Our target is a phage-related protein with this sequence: MHTIYFYKDKNGNEPVLDYMRELASQKSKDSRIKLNKLNDYIELLSQHGTRAGEPYMKHLEDEIWELRPLRNRILFIAWLDGSFVLLHHFVKKTQKTPSREIEKAKRELKDLKERGVSDEE

Our starting binder is a nanobody with this sequence: QVQLVESGGGLVQPGGSLRLSCAASGRTFMLNTINWVRQPPGKGLEWVSGIYFRFDIKTYADSVEGRFTIIRDNDKKMVYLQMTSLKTEDTAVYYCARTGGDPDTMDYEGQGTQVTVSS

Predicted starting complex, target first:
């Protein structure tokens, strides 16, 4: 089992977890399907790490990986003691991951290295 | 093989309370995600509530929000549906299910548990 952390920015926002909470609040059949798929893929990451491989996840560049539940993408990185940090999500609009999303993930990683995961004080 | 066993149903007056239980046989899949659905007499399945324990997310249908509470007990490997302020329209057979990604085709194998709300 690999511990899963959710990135929390300096303003207290948790991009992935907030998105999942938004889906939960919508109470539609479509939102439940999306939420269930996100949950399933995060559980795969927790149980197997990156060894689960394609089609569930893919390495992008440097430290940055992506989970691929349906049309959603969650960018994540490996962290201390075999853990993972989920950084943010976006909805796939093109075949390739936009460079802006990869650059955002790199900024989130830099912030994480400076401040640590949410339970650090 | 994972089987889900529902229990705790019964006959109760309007305004009353019941707690339904969902027990898993077999290993682990139940501990992260459970949904409650119900089938009123002569009607199709209606989603009631779901729980995603990793994320501390609990979801409820509008018709039961504020009256029903979904609860997980990790030590007993149980999920409960605490029902209060029961109404006659809550009369149904209640099932718990693991989601298979599509709520309309949820896997459930239990017989369900009958809840009857009447004077």
């Amino acid at each position: 089992m690999h511990t899963i952390y959710f990135y929390k920015d300096k303003n207290g926002n948790e991009p992935v977890l907030d998105y999942m909470r938004e889906l939960a609040s919508q109470k539609s059949k479509d939102s439940r399907i999306k939420l269930n798929k996100l949950n399933d893929y995060i559980e795969l990451l927790s149980q197997h790490g990156t060894r689960a491989g394609e089609p569930y996840m893919k390495h992008l560049e440097d430290e940055i990986w992506e989970l691929r539940p349906l049309r959603n993408r969650i960018l994540f990185i490996a962290w201390l003691d075999g853990s993972f940090v989920l950084l943010h999500h976006f909805v796939k609009k093109t075949q390739k991951t936009p460079s802006r999303e990869i650059e955002k993930a790199k900024r989130e990683l830099k912030d994480l290295k400076e401040r640590g995961v949410s339970d650090e004080e | 093989q994972v089987q889900l066993v529902e229990s705790g149903g019964g006959l109760v007056q309007p305004g009353g309370s019941l707690r339904l239980s969902c027990a898993a046989s077999g290993r682990t899949f139940m501990l992260n995600t459970i949904n409650w659905v119900r089938q009123p007499p002569g009607k199709g399945l209606e989603w009631v509530s779901g729980i995603y324990f990793r994320f501390d997310i609990k979801t409820y249908a509008d018709s039961v929000e504020g009256r029903f509470t979904i609860i997980r007990d990790n030590d007993k490997k149980m999920v409960y549906l605490q029902m209060t302020s029961l109404k006659t329209e809550d009369t149904a057979v209640y099932y718990c299910a693991r989601t298979g990604g599509d709520p309309d085709t949820m896997d459930y194998e239990g017989q369900g548990t009958q809840v009857t709300v009447s004077s």

The site is mostly helical. It combines greasy target residues such as Phe6, Met20, Leu35 and Ile42 with polar Asn36 and Asn39, acidic Glu43, and basic Lys27, Lys29 and Arg32. Numbering runs straight along each chain, with no antibody scheme. We will go through a ranked series of mutants, each made from the best design so far and compared with it. All the structures and binding effects here are inferred by computation, not observed.

Let's begin with binder Tyr52 to Leu. The tyrosine lies against the target's Leu35, Asn36 and Asn39 and hydrogen-bonds to Asn36. Predicted binding is essentially unchanged, so we keep the starting design. Leucine holds on to Leu35 and Asn39 but gives up Asn36, while the backbone of binder Gly101 gains a hydrogen bond to target Arg32. The gain may offset the loss.

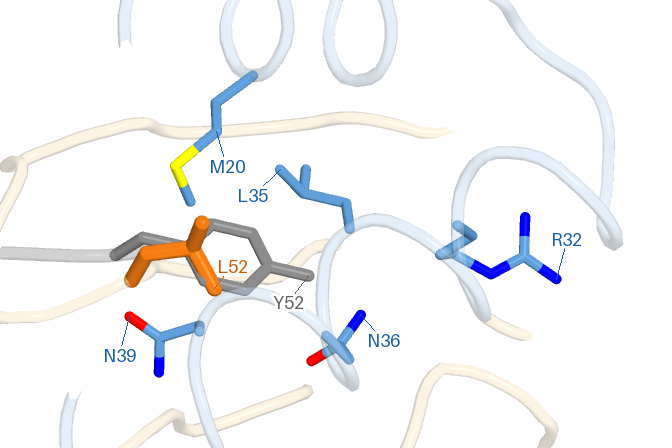
Binder Tyr52 to Leu, with the old side chain in gray, the new one in orange, and target residues including Leu35, Asn36 and Asn39 in blue. Here and below, any dashes link polar atoms that lie close in one sampled model; the description keeps to bonds found in a majority of the models.

Now take binder Thr59 to Trp. The threonine rests on target Ala24. This swap is predicted to destabilize the complex severely. No reliable pose emerges, so we can only infer that the large indole lacks room against this helix.

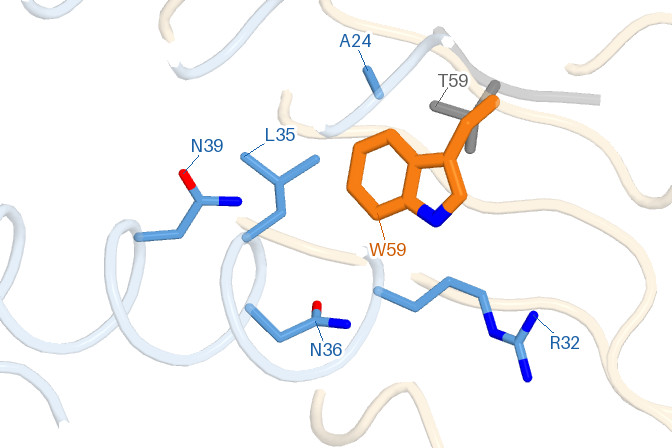
Binder Thr59 to Trp, with target Ala24, Arg32 and Leu35.

What about binder Tyr52 to Arg, replacing the ring that meets target Leu35, Asn36 and Asn39? Predicted affinity is far lower, and the binder cannot be placed with confidence. A positive charge probably sits badly against greasy Leu35, with the target's own Arg32 nearby.

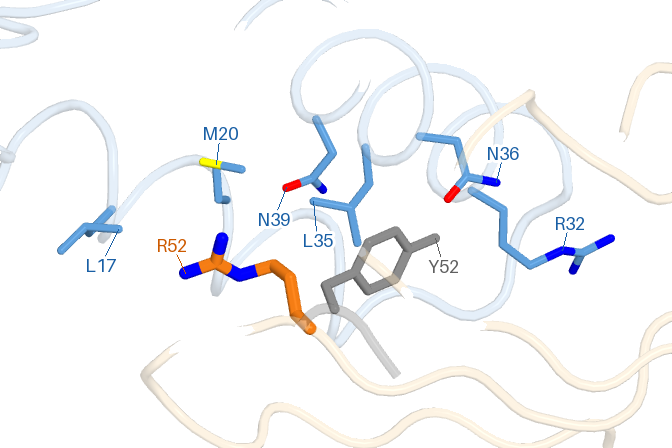
Binder Tyr52 to Arg, with target Arg32, Leu35, Asn36 and Asn39.

The next mutant is Thr33 to His, at a binder position that only grazes target Asn39. The swap is predicted to be neutral, and we leave it behind. Histidine reaches target Asn36 and hydrogen-bonds to Asn39, but binder Ile57 loses touch with target Arg21. Added contacts need not mean a net gain.

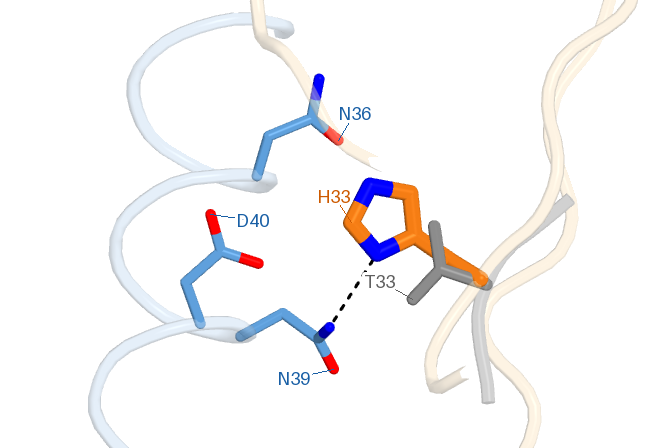
Binder Thr33 to His, with target Asn36, Asn39 and Asp40.

Consider binder Arg54 to Phe. The arginine forms a salt bridge with target Glu43 and a hydrogen bond with Ser46. Predicted binding is reduced. We have no trustworthy pose, but a phenyl ring can supply neither interaction, which is the likely cost.

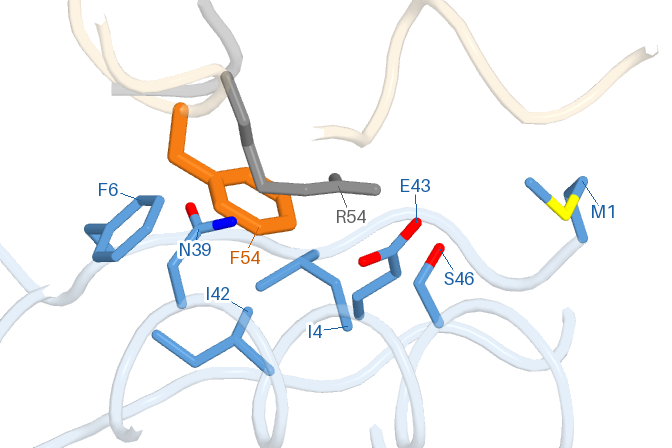
Binder Arg54 to Phe, with target Ile42, Glu43 and Ser46.

Over in the binder's third antigen-binding loop, we have Gly101 to Val. The glycine just brushes target Ile33 and Asn36. Predicted affinity is about the same, so glycine stays. Valine settles against target Arg32, Ile33 and Asn36, and binder Arg54 adds close contact with target Glu43. The contacts don't explain why this brings no benefit.

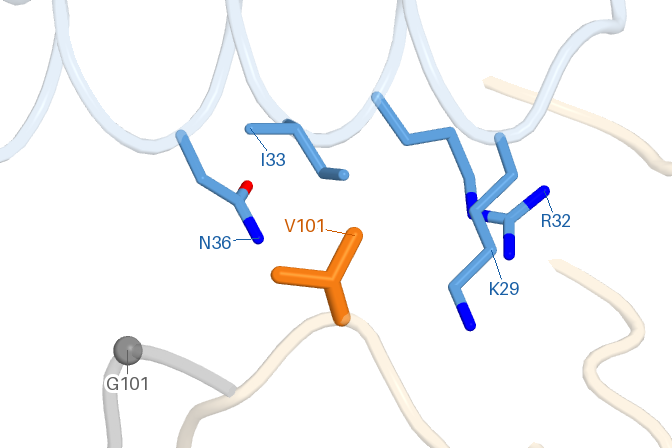
Binder Gly101 to Val, with the old binder laid onto the new pose beside target Arg32, Ile33 and Asn36.

Next is binder Tyr52 to Ile, again removing the ring from target Leu35, Asn36 and Asn39. Predicted binding is effectively unchanged, and the starting design remains our reference. Isoleucine keeps Leu35 and Asn39, while binder Phe55 loses target Asn39 and binder Ile57 loses target Arg21. The tyrosine's hydrogen bond seems dispensable if the replacement is hydrophobic.

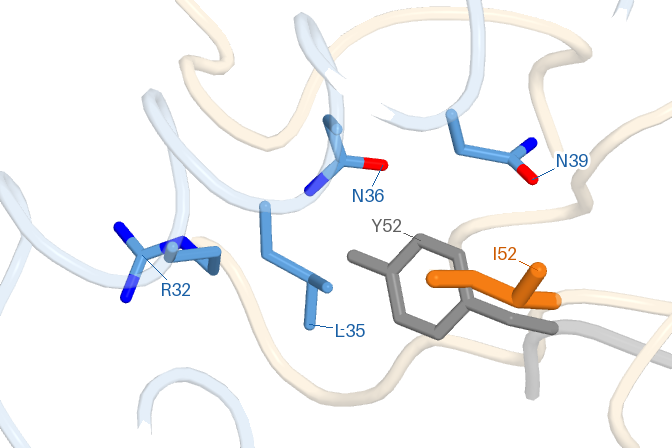
Binder Tyr52 to Ile, with target Arg32, Leu35, Asn36 and Asn39.

Now look at binder Phe55 to Trp. The phenylalanine sits among target Phe6, Leu17, Met20, Asn39 and Ile42. Predicted binding is improved, and this becomes the best design so far. Tryptophan leaves Leu17 but keeps Phe6, Met20 and Ile42, and it hydrogen-bonds to Asn39. An indole plausibly suits this greasy patch with a polar edge, since it offers both a broad ring and a hydrogen-bond donor. Elsewhere, binder Arg54 and Asp102 settle against target Glu43 and Lys29, respectively, and the binder's Gly101 backbone bonds to target Arg32.

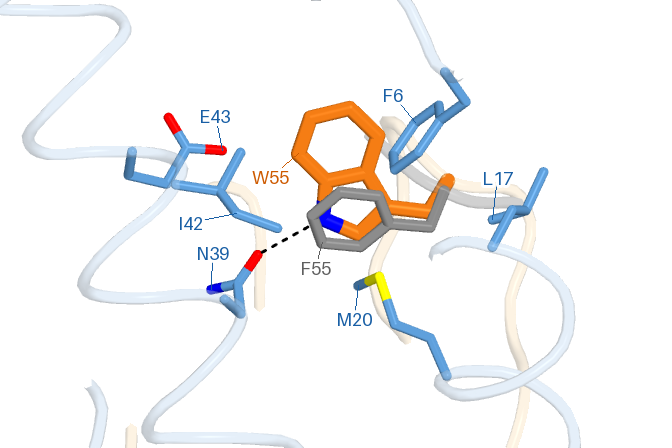
Binder Phe55 to Trp, with target Phe6, Leu17, Met20, Asn39 and Ile42.

With Trp55 carried forward, we come to binder Asp102 to Thr. The aspartate lies against target Lys29 and forms a salt bridge with it. The swap is predicted to be deleterious. Threonine merely skims target Asp40, and binder Gly101 loses its bond to target Arg32, although binder Trp55 picks up target Ile4. Losing the charge pair probably matters in this version of the loop.

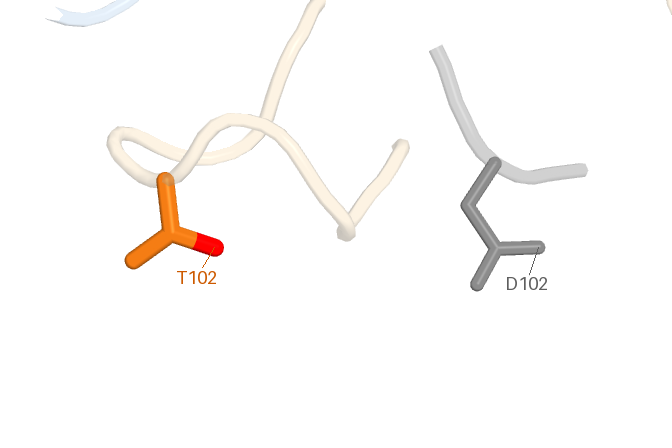
Binder Asp102 to Thr, with the old binder laid onto the new pose and no target residue close enough to draw.

Then there is binder Ile57 to Tyr. The isoleucine leans on target Met20 and Arg21. Predicted binding is sharply reduced, and no dependable pose results. The longer, rigid ring may crowd a helix face that accommodates a compact side chain.

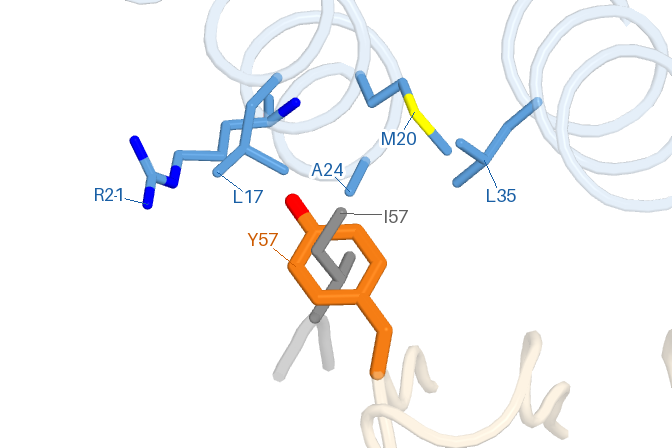
Binder Ile57 to Tyr, with target Met20, Arg21 and Ala24.

Binder Asn32 to Gln lengthens by one carbon a side chain that hydrogen-bonds to target Asn39. Predicted affinity is lower. Glutamine finds no lasting partner, and binder Arg54 fits less closely against target Glu43, though binder Trp55 gains target Ile4. The amide group is the same, so reach is the likely issue.

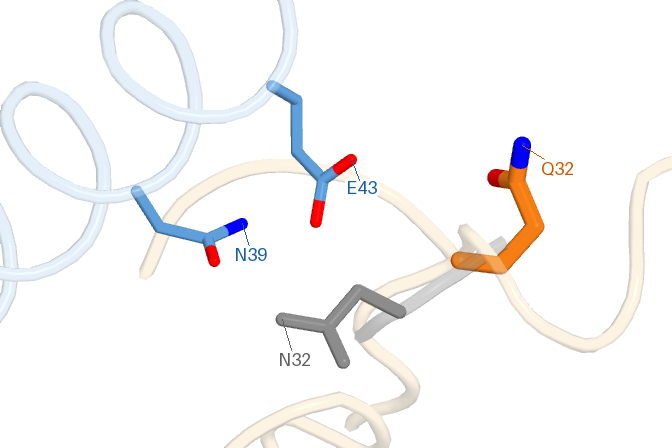
Binder Asn32 to Gln, with target Asn39 and Glu43.

We turn to binder Arg54 to Gln. In the current design, the arginine presses against target Glu43 and pairs with its charge. This mutant is predicted to destabilize the complex greatly, and its pose is uncertain. A polar but neutral group apparently cannot stand in for the salt bridge.

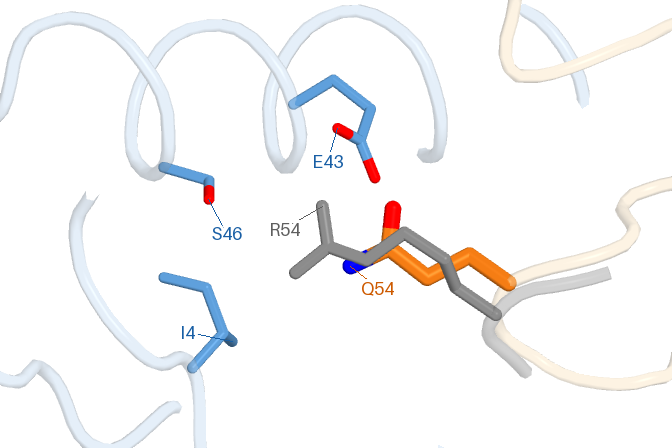
Binder Arg54 to Gln, with target Ile4, Glu43 and Ser46.

Binder Arg54 to Asn puts a shorter amide in place of that same partner of target Glu43. Predicted binding is reduced. Asparagine makes no persistent contact with the target. Phenylalanine, glutamine and asparagine all lack the positive charge, which suggests a common cause, though the contacts don't tell us why glutamine fares worst.

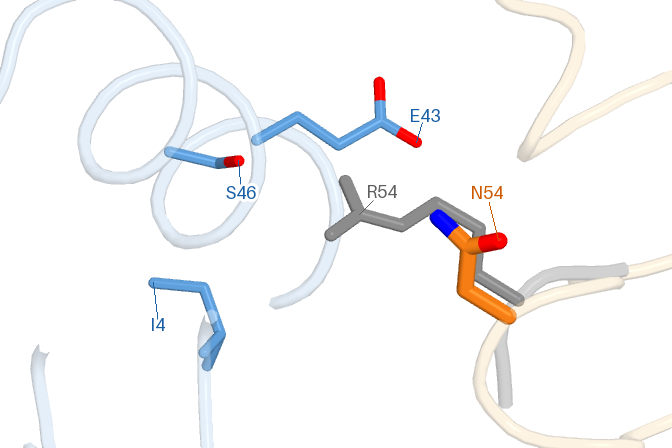
Binder Arg54 to Asn, with target Ile4, Glu43 and Ser46.

Now consider binder Pro103 to Gly. The proline makes only glancing contact with target Arg32. Predicted affinity is much higher, and we carry this swap forward alongside Trp55. The backbone of the new glycine hydrogen-bonds to target Asn36. Binder Thr99 also meets Asn36, binder Gly101 shifts its backbone bond from target Arg32 to Lys37, and binder Trp55 reaches target Ile4.

Proline restricts the backbone and has no amide hydrogen, so glycine probably frees the loop to lie along the helix. Notice that binder Asp102 loses its contact and salt bridge with target Lys29. That pairing seems to matter only in the earlier arrangement of the loop.

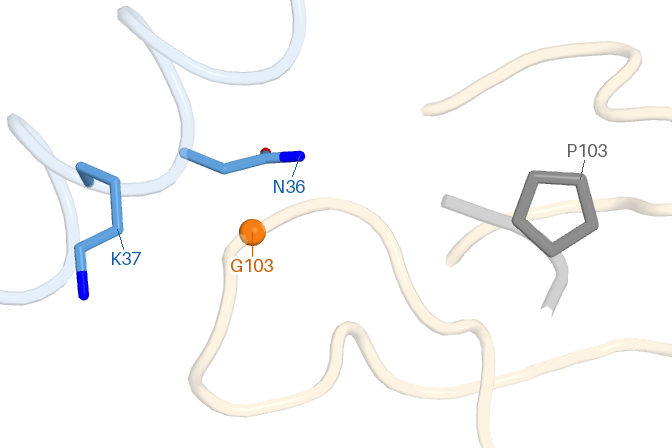
Binder Pro103 to Gly, with the old binder laid onto the new pose beside target Asn36 and Lys37.

On this background, take binder Tyr52 to Gln. The tyrosine still touches target Leu35, Asn36 and Asn39, with its hydrogen bond to Asn36. The swap is predicted to be strongly deleterious. Glutamine retains Leu35 and Asn39, and binder Leu31 gains target Gln47. But binder Asn32 loses its hydrogen bonds to target Asn39 and Glu43, along with its close fit against Glu43. A polar amide beside Leu35 may be costly, and the disturbance at Asn32 may add to that.

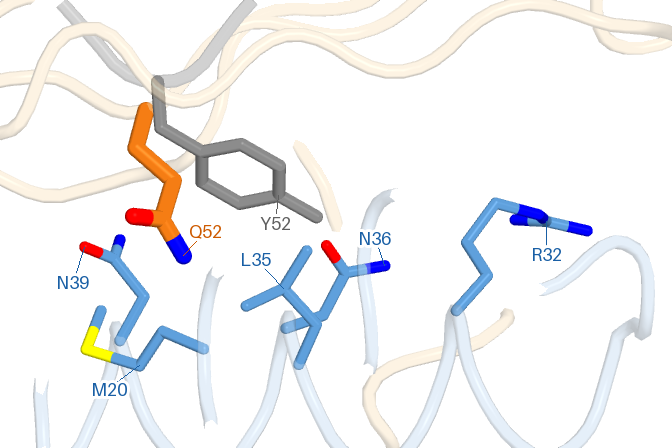
Binder Tyr52 to Gln, with target Met20, Leu35, Asn36 and Asn39.

Binder Tyr52 to Leu comes up again, with the tyrosine making those same contacts to target Leu35, Asn36 and Asn39. This time the swap is predicted to stabilize the complex, and we keep it. Leucine lies against Leu35 and Asn39, while binder Asn32 trades its hydrogen bonds with target Asn39 and Glu43 for one with Asp40. Leucine touches the same residues as glutamine did, which points to hydrophobic character as the difference. Why was it neutral before? Perhaps the rearranged loop now satisfies target Asn36 without the tyrosine, but the background differs at both binder positions 55 and 103, so we cannot credit either alone.

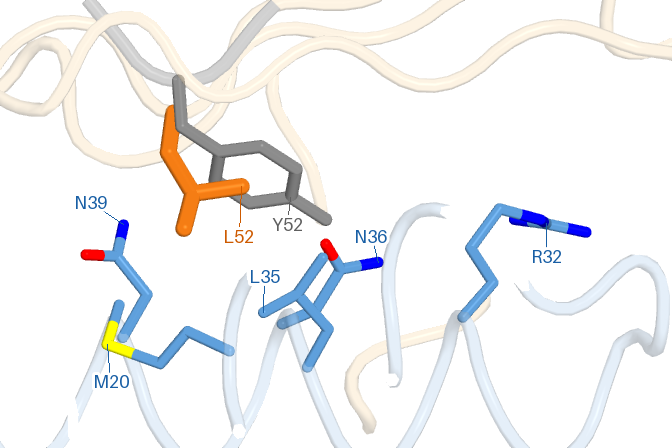
Binder Tyr52 to Leu, with target Met20, Leu35, Asn36 and Asn39.

The best design overall combines Tyr52 to Leu, Phe55 to Trp and Pro103 to Gly. Its predicted binding is greatly improved over the start, and its interface is modelled with confidence.

Here is its sequence: QVQLVESGGGLVQPGGSLRLSCAASGRTFMLNTINWVRQPPGKGLEWVSGILFRWDIKTYADSVEGRFTIIRDNDKKMVYLQMTSLKTEDTAVYYCARTGGDGDTMDYEGQGTQVTVSS

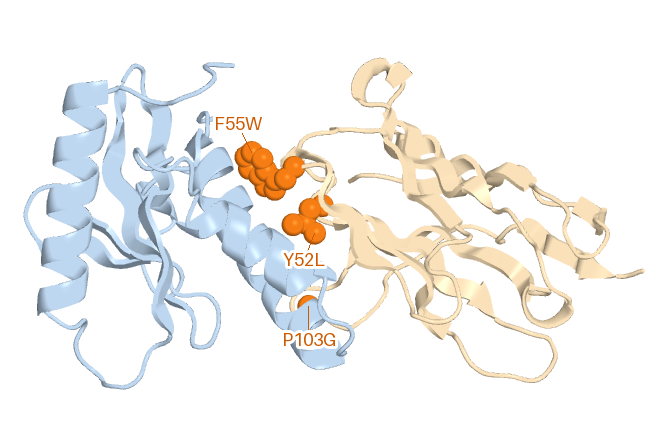
The whole final complex, with the target in pale blue, the binder in pale orange, and the side chains that differ from the start as orange spheres.

So what does this target want from a binder? At the center, the predictions favor tryptophan at binder position 55, covering target Ile4, Phe6, Met20 and Ile42 while hydrogen-bonding to Asn39. They favor a hydrophobic residue at 52 against target Leu35, with leucine preferred in the final setting, and arginine at 54 for target Glu43 and Ser46. Glycine at 103 appears to let the binder's backbone bond to target Asn36 and Lys37.

Around that center, the favored design keeps a short amide at binder Asn32, which bonds to target Asp40 and, through its backbone, to Asn39. Compact binder Ile57 and Thr59 face the target helix bearing Met20, Arg21 and Ala24. Binder Trp47 rests on target Arg32, and binder Glu65 and Asp104 pair with target Lys27 and Lys29, though no mutant tests these three.

The predictions argue against bulky rings at binder positions 57 and 59, arginine or glutamine at 52, a longer amide at 32, and giving up the positive charge at 54.